The target is a head-tail adaptor protein from Deinococcus, or possibly one domain of it. Its site is a stretch of beta strands with exposed aromatic side chains, bordered by loops and a short helical segment.

Target sequence: MTSVATVIDLVPGAVGVLGEPTAPSWAPREGTLPCASFPISRQGLERAQLLKVTATREVFLNPIPLNPSTTRLNVDGTTYAVKDSREWPQVTVVLAEEVN

The starting design is a 71-residue minibinder: QKVDYSILEGKSHEKLLEVFRLIRENAEEGNKGIFDMPDVEKFTDSQMREFIRFLLGVLFTPKEANDILNQ

Structure prediction before any mutation:
Amino acid sequence: MTSVATVIDLVPGAVGVLGEPTAPSWAPREGTLPCASFPISRQGLERAQLLKVTATREVFLNPIPLNPSTTRLNVDGTTYAVKDSREWPQVTVVLAEEVN
Amino acid sequence: QKVDYSILEGKSHEKLLEVFRLIRENAEEGNKGIFDMPDVEKFTDSQMREFIRFLLGVLFTPKEANDILNQ
Repeated sequence: MTSVATVIDLVPGAVGVLGEPTAPSWAPREGTLPCASFPISRQGLERAQLLKVTATREVFLNPIPLNPSTTRLNVDGTTYAVKDSREWPQVTVVLAEEVN
Repeated sequence: QKVDYSILEGKSHEKLLEVFRLIRENAEEGNKGIFDMPDVEKFTDSQMREFIRFLLGVLFTPKEANDILNQ
């Protein structure tokens, strides 16, 4: 059975009725993407160390641009921060860490 | 044409590893993108089947995927 992911974006806050700024929020995109998710591999850990980020999962997706600062993933009900995203011609590889 | 993924349930640990080898060989021969594949030898059989299904779906046509599975 293939796991599925929902992409979650950080959406800027709306301007209030008095012109004040409001807080941004995390909003899921419509639809799901097939994915494969595993505990981070030794190669993934080495890359995380090189990038100076913490990651516990490696997630494989169809090609899709992701921005770690503004994107999260929900994989099978668990929400993850995107710590690194590498795009290859036919696969996007994500290093991820669960958000508490 | 659809892919018969149920054939993966009957494959031994060693046969699942052979499917990964075939995937790599066929992707290279077809000039498809190559990415850093995790060390699949450390996966459970269930994880191997899941990753094989994902890779066959993203890298190959249904005909190519079935040909790989039936080798």

All structures and outcomes here are computed: a prediction of the interface, not an assay, decides each verdict.

The target's strands present A36, F38, F60, W88 and V91, with the P89 and Q90 loop on one border and S41, R42 and Q43 on another. From binder helix 4, F51 lies against target F38 and F60, and F54 covers a neighbouring patch. From binder helix 3, F35 meets target F60, W88 and V91, while D36 forms a salt bridge with target R86. Each variant is made from and compared with the working design, the best so far.

With Q47->R/F54->S, predicted binding is sharply reduced. In the working design, binder Q47 rests on target F38, and binder F54 touches target P34, C35, A36, F60, L61 and V91. The variant cannot be placed reliably on the target. Serine probably leaves that largely nonpolar patch uncovered, though the arginine may also contribute.

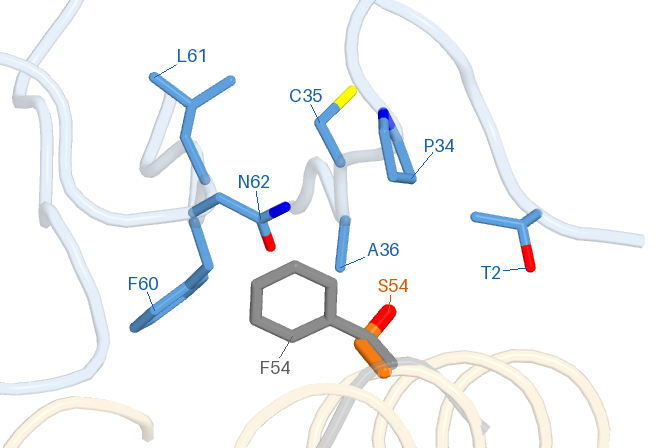
Binder F54->S, overlaid on the earlier pose near target P34, A36 and F60, with the old side chain gray, the new one orange and target residues blue. Throughout, dashed lines are the polar contacts of just the one model drawn; the text counts only contacts that most of the models share.

F43->V/V58->E is expected to hurt badly. Binder F43, in the loop before helix 4, leans on target F38, while binder V58 in that helix only grazes target N62, Q90 and V91. No dependable complex emerges afterwards. Less cover for target F38 and an unpaired charge near target V91 are both plausible causes.

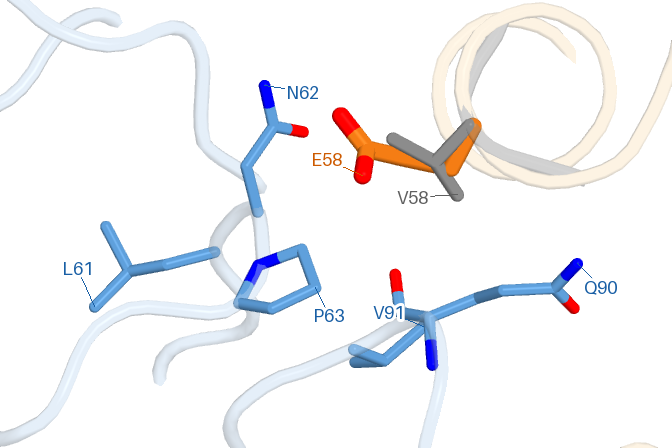
Binder V58->E, overlaid on the earlier pose near target N62, Q90 and V91.

K63->E leaves predicted binding about the same. This position in binder helix 5 makes no lasting target contact with either side chain, which may be why reversing its charge matters so little. The change is not kept.

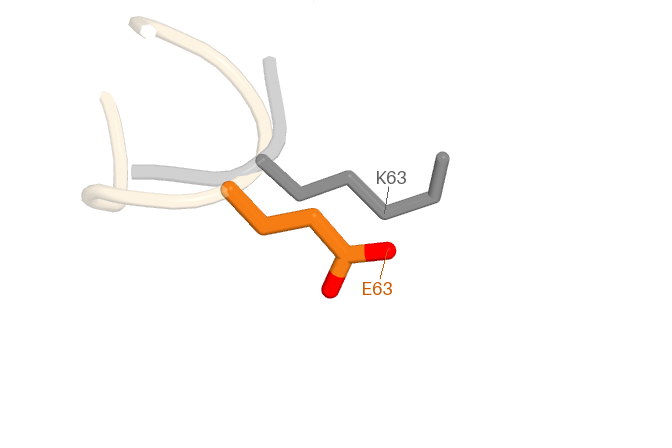
Binder K63->E, with no target residue close enough to draw.

Under D36->E/F51->M, the modelled interface deteriorates. Binder E36 keeps the salt bridge to target R86 and adds a hydrogen bond to target Q43, and binder M51 still reaches target F38 and F60. Elsewhere, binder R53 loses its hydrogen bond to target T2. Flexible methionine may fit the aromatic pair less well than a ring does, but the two changes are not separated.

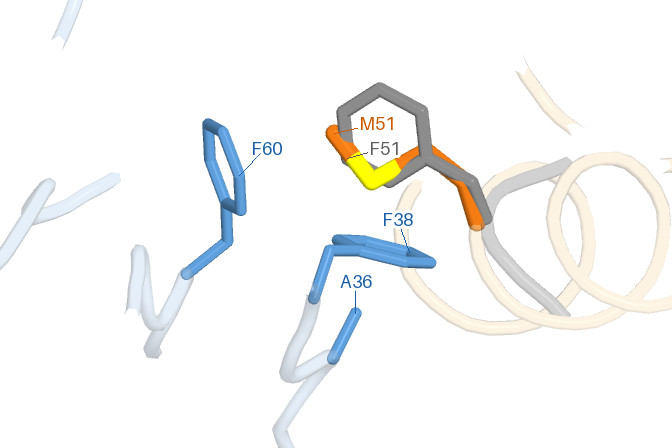
Binder F51->M beside target A36, F38 and F60.

Q47->I, on its own, greatly reduces predicted binding. The binder's glutamine lies against target F38, and with isoleucine there the binder has no trustworthy placement. A greasier residue might seem to suit an aromatic neighbour, but isoleucine branches close to the backbone and may be the wrong shape.

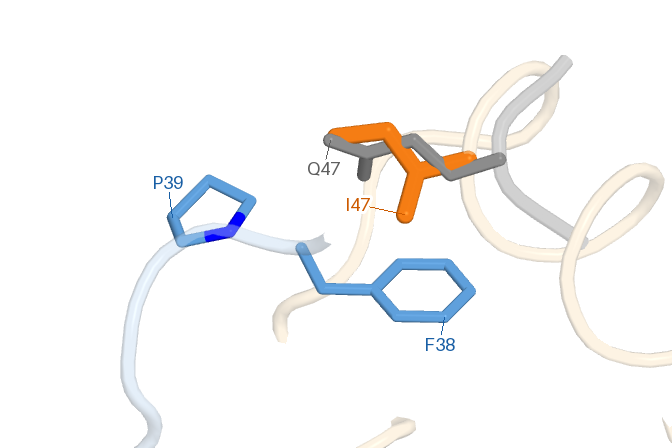
Binder Q47->I beside target F38 and P39.

The pair G33->L/F51->W is expected to hurt severely. Binder G33 in helix 3 just brushes target P89 and Q90, and binder F51 sits on target F38 and F60. Both changes add bulk, and the resulting complex is too uncertain to read. Crowding at either position could be responsible.

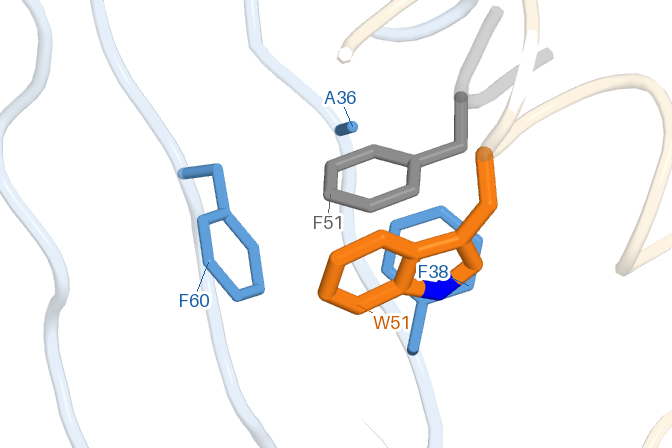
Binder F51->W with target A36, F38 and F60.

For I34->E/F54->T, the modelled interface deteriorates drastically. Binder I34 in helix 3 has only a glancing contact with target W88 beforehand, and the variant finds no reliable docking position. This second small polar replacement for binder F54 suggests that the large ring matters, although again another change accompanies it.

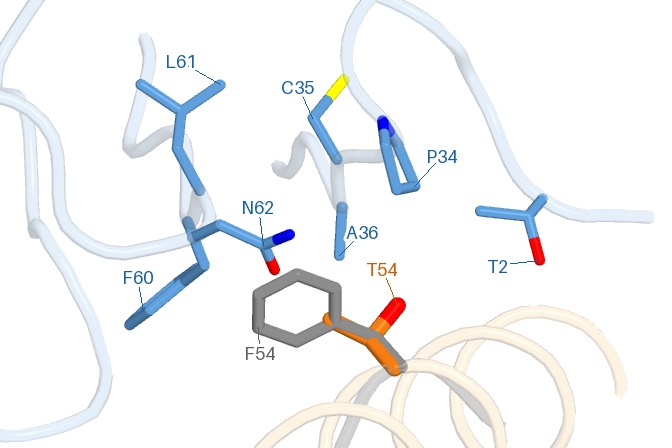
Binder F54->T, overlaid on the earlier pose near target P34, A36, F60 and L61.

Predicted binding is reduced by I34->W/E50->L. Binder W34 now reaches target Q90. In helix 4, binder L50 trades the glutamate's hydrogen bond to target S3 for nonpolar contact with target A36 and F38, and binder F54 loses touch with target V91. The added packing apparently does not repay these losses. The starting sequence remains the working design.

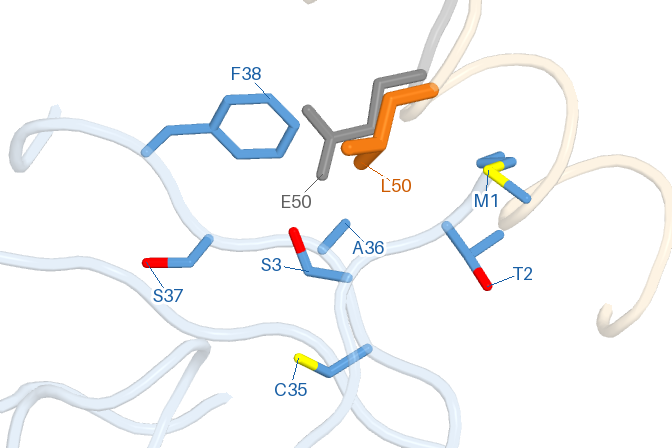
Binder E50->L among target S3, A36 and F38.

With M37->A/M48->L, predicted binding is greatly improved. Neither binder methionine holds a steady target contact, nor does the new L48 in helix 4. Binder A37 in helix 3, however, touches target F60 and makes backbone hydrogen bonds to target S41 and Q43. Binder N31 gains contact with target P89 and hydrogen bonds to target Q90, including its backbone. In exchange, binder F35 leaves target W88 and V91, and binder D36 loses its salt bridge to target R86. The smaller alanine probably lets helix 3 settle differently, though L48 may contribute through the binder's fold. Both changes enter the working design.

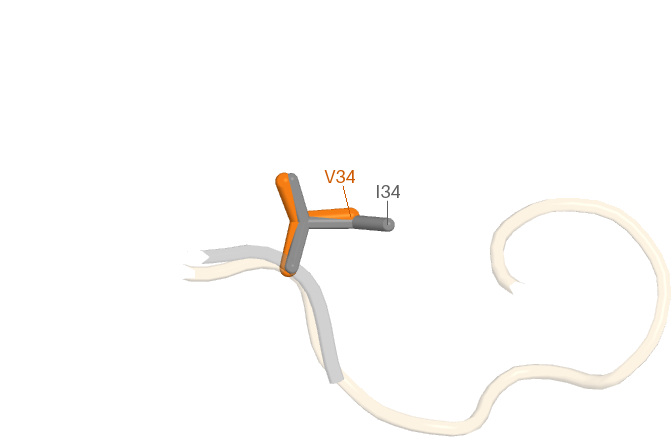
Binder I34->V, with no target residue close enough to draw.



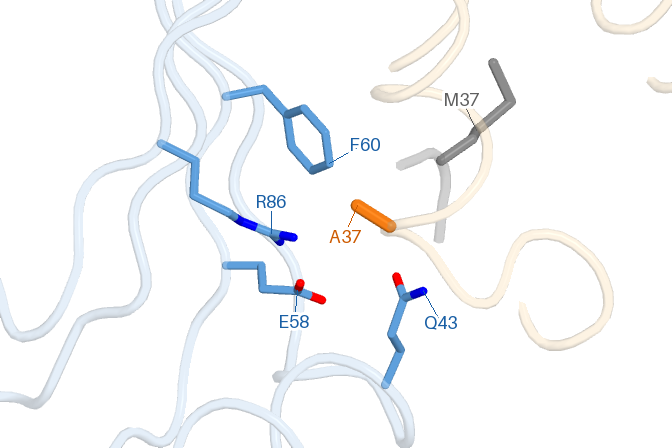
Binder M37->A near target Q43, E58, F60 and R86.

That pair follows I34->V, a variant of the starting sequence whose predicted binding is essentially unchanged and which is not kept. Binder V34 skims target W88 as isoleucine does, and binder V58 gains contact with target Q90 while binder R53 loses its hydrogen bond to target T2, perhaps an even trade.

N31->Q/A37->G is expected to hurt relative to the new working design. Binder Q31 reproduces the asparagine's contacts with target P89 and Q90. Binder G37 keeps the backbone hydrogen bonds but no longer touches target F60, and binder K42 moves away from the like charge of target R42. Losing the methyl group and loosening the helix may outweigh that relief, but a cost from glutamine cannot be excluded.

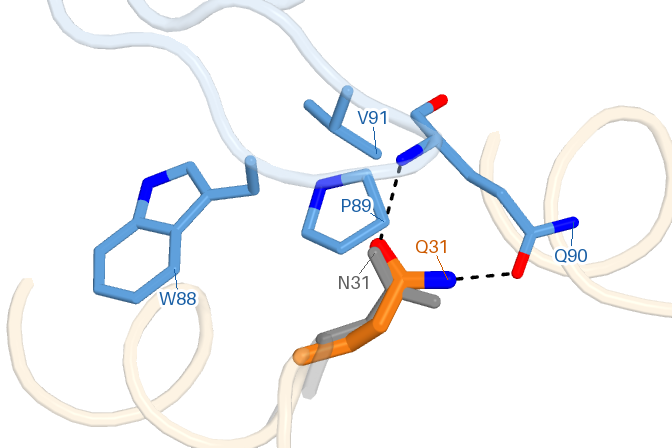
Binder N31->Q beside target W88, P89, Q90 and V91.

After L59->Y, the modelled interface deteriorates severely. Binder L59 in helix 4 rests against target Q90, whereas the tyrosine variant has no dependable bound arrangement. The longer, rigid ring may not fit beside this target loop.

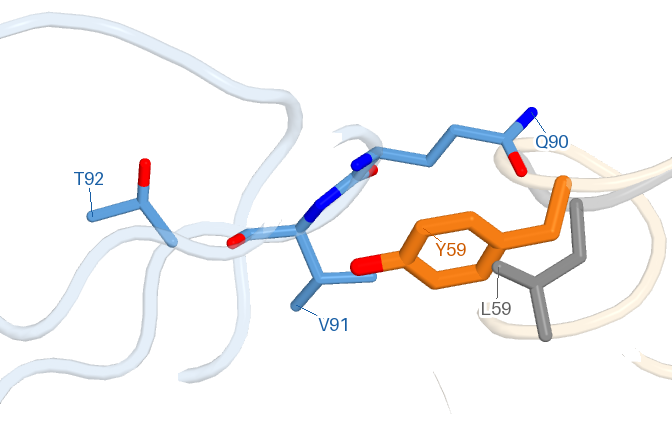
Binder L59->Y, overlaid on the earlier pose near target Q90, V91 and T92.

Q47->Y/V58->L strongly reduces predicted binding. Binder Y47 keeps contact with target F38 and extends to target P39. Binder L58 lies against target N62 and V91, in place of the valine's backbone hydrogen bond to target Q90. The larger side chains may displace helix 4, though the cost cannot be assigned to either alone.

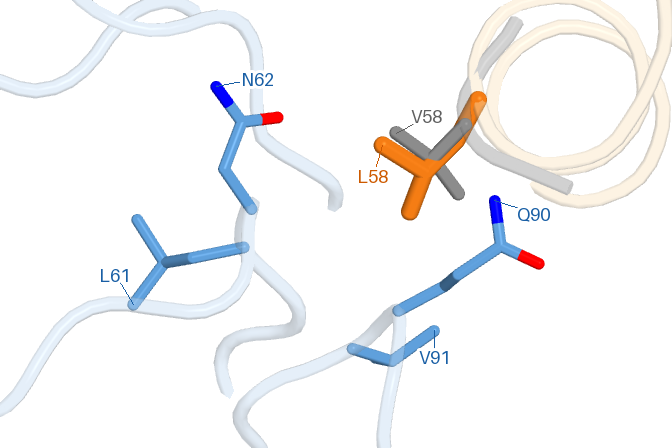
Binder V58->L near target L61, N62, Q90 and V91.

The single change G33->V is expected to hurt a great deal. The binder's glycine scarcely meets target W88, while valine presses on target P89. Binder F35 returns to target F60, W88 and V91, but binder N31 loses its contact with target P89 and its hydrogen bonds to target Q90. Bulk here seems to shift helix 3, which would also fit the earlier variant containing G33->L.

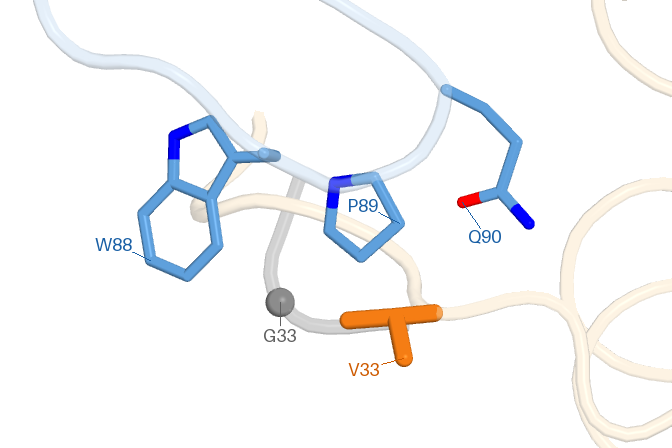
Binder G33->V near target W88, P89 and Q90, with the old binder overlaid on the new pose.

With F20->L, the modelled interface improves. Neither side chain at this position in binder helix 2 has a steady target contact, so the effect appears indirect, perhaps through repacking of the binder's helices. Binder I34 gains contact with target F60, binder E50 gains target F38, and binder R53 moves its hydrogen bond from target T2 to the backbone of target M1. Backbone hydrogen bonds from binder D36 and A37 to target Q43 are lost. The change is carried into the working design.

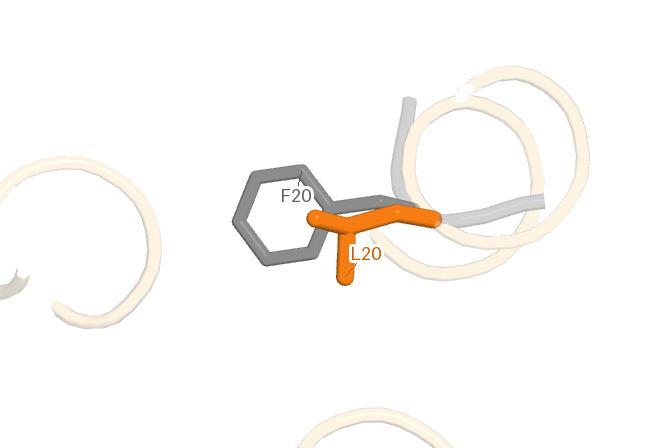
Binder F20->L, with no target residue near enough to show.

Predicted binding falls steeply for G30->Y/F43->M. Binder G30 in helix 3 lies at the fringe of target W88 and P89, and tyrosine settles onto that proline. Binder M43 retains the contact with target F38. However, binder N31 stops packing against target P89 and Q90, and binder E50 leaves target F38. The tyrosine may crowd its neighbour off the loop, although methionine could share the blame.

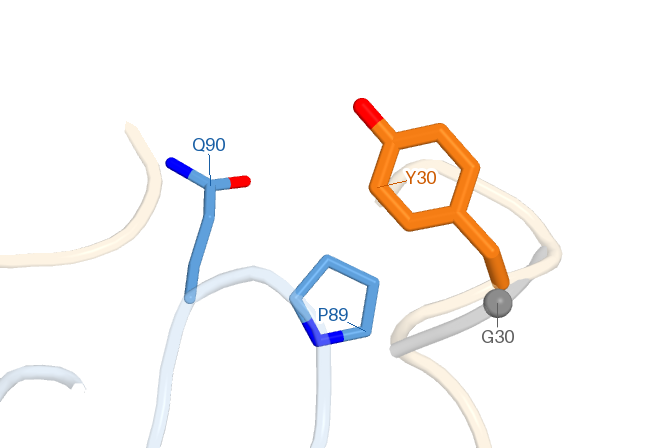
Binder G30->Y beside target P89 and Q90.

N31->K makes the modelled interface deteriorate sharply. The binder's lysine still touches and hydrogen bonds to target Q90, but lacks the bond to its backbone and the contact with target P89. Helix 4 is affected too: binder E50 leaves target F38, binder F54 leaves target P34, and binder V58 loses its backbone hydrogen bond to target Q90. An amide, which both donates and accepts hydrogen bonds, seems better matched to this loop than a long charged donor.

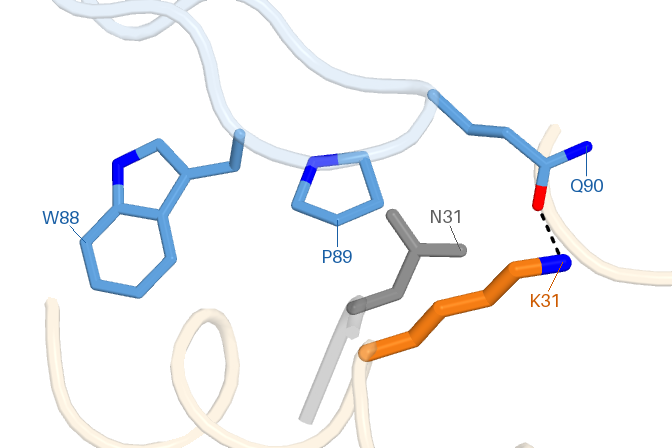
Binder N31->K beside target W88, P89 and Q90.

Q47->M is expected to make little difference. Binder M47 lies on target F38 as glutamine does, while binder R53 loses its hydrogen bond to the backbone of target M1. Set beside the isoleucine, tyrosine and arginine variants, this suggests that the position suits a flexible, uncharged side chain of about glutamine's size. The working design keeps Q47.

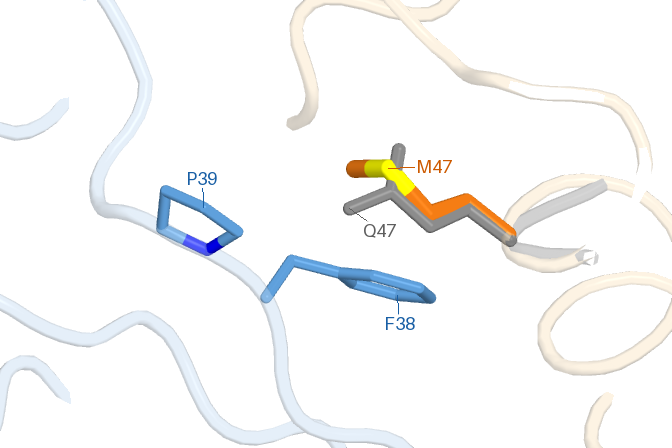
Binder Q47->M beside target F38 and P39.

The best design overall carries F20->L/M37->A/M48->L, with a confidently modelled interface and predicted binding far above that of the start.

Final sequence: QKVDYSILEGKSHEKLLEVLRLIRENAEEGNKGIFDAPDVEKFTDSQLREFIRFLLGVLFTPKEANDILNQ

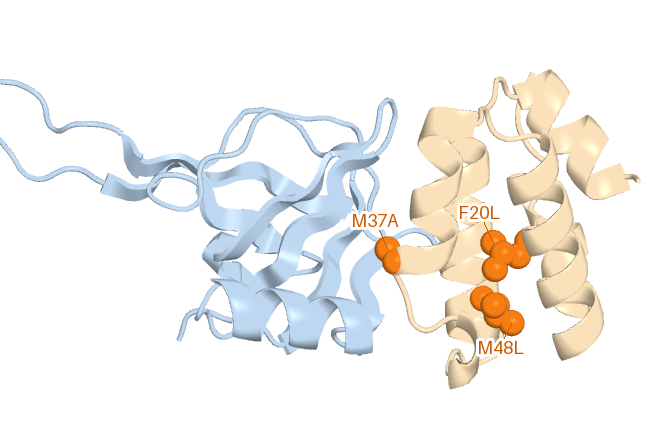
The whole final complex, with the target pale blue, the binder pale orange and side chains that differ from the start as orange spheres.

The predictions favor a binder that covers the target's strands with well-fitted nonpolar side chains. Binder F54 spans the patch around target A36, F60 and V91, binder F51 bridges target F38 and F60, and binder F43 adds cover on target F38. Every variant replacing one of these phenylalanines fares worse, though always alongside a second change. Binder I34 meets target F60, W88 and V91, and binder position 47 does best with glutamine or methionine against target F38.

Around that centre, the predictions favor hydrogen bonds and close approach. These come from an amide at binder position 31 and the backbone of binder V58, both facing target Q90, from binder E50 reaching target S3, and from alanine at binder position 37 beside target S41 and F60. Away from the interface, leucine is favored at binder position 20, and at 48 together with A37.

They disfavor bulk near the target's P89 and Q90 loop, most clearly at binder G33 and L59 and possibly at G30 and V58, as well as lysine at binder position 31 and isoleucine at 47. A new contact is a poor guide on its own, since several variants gain one while predicted binding falls.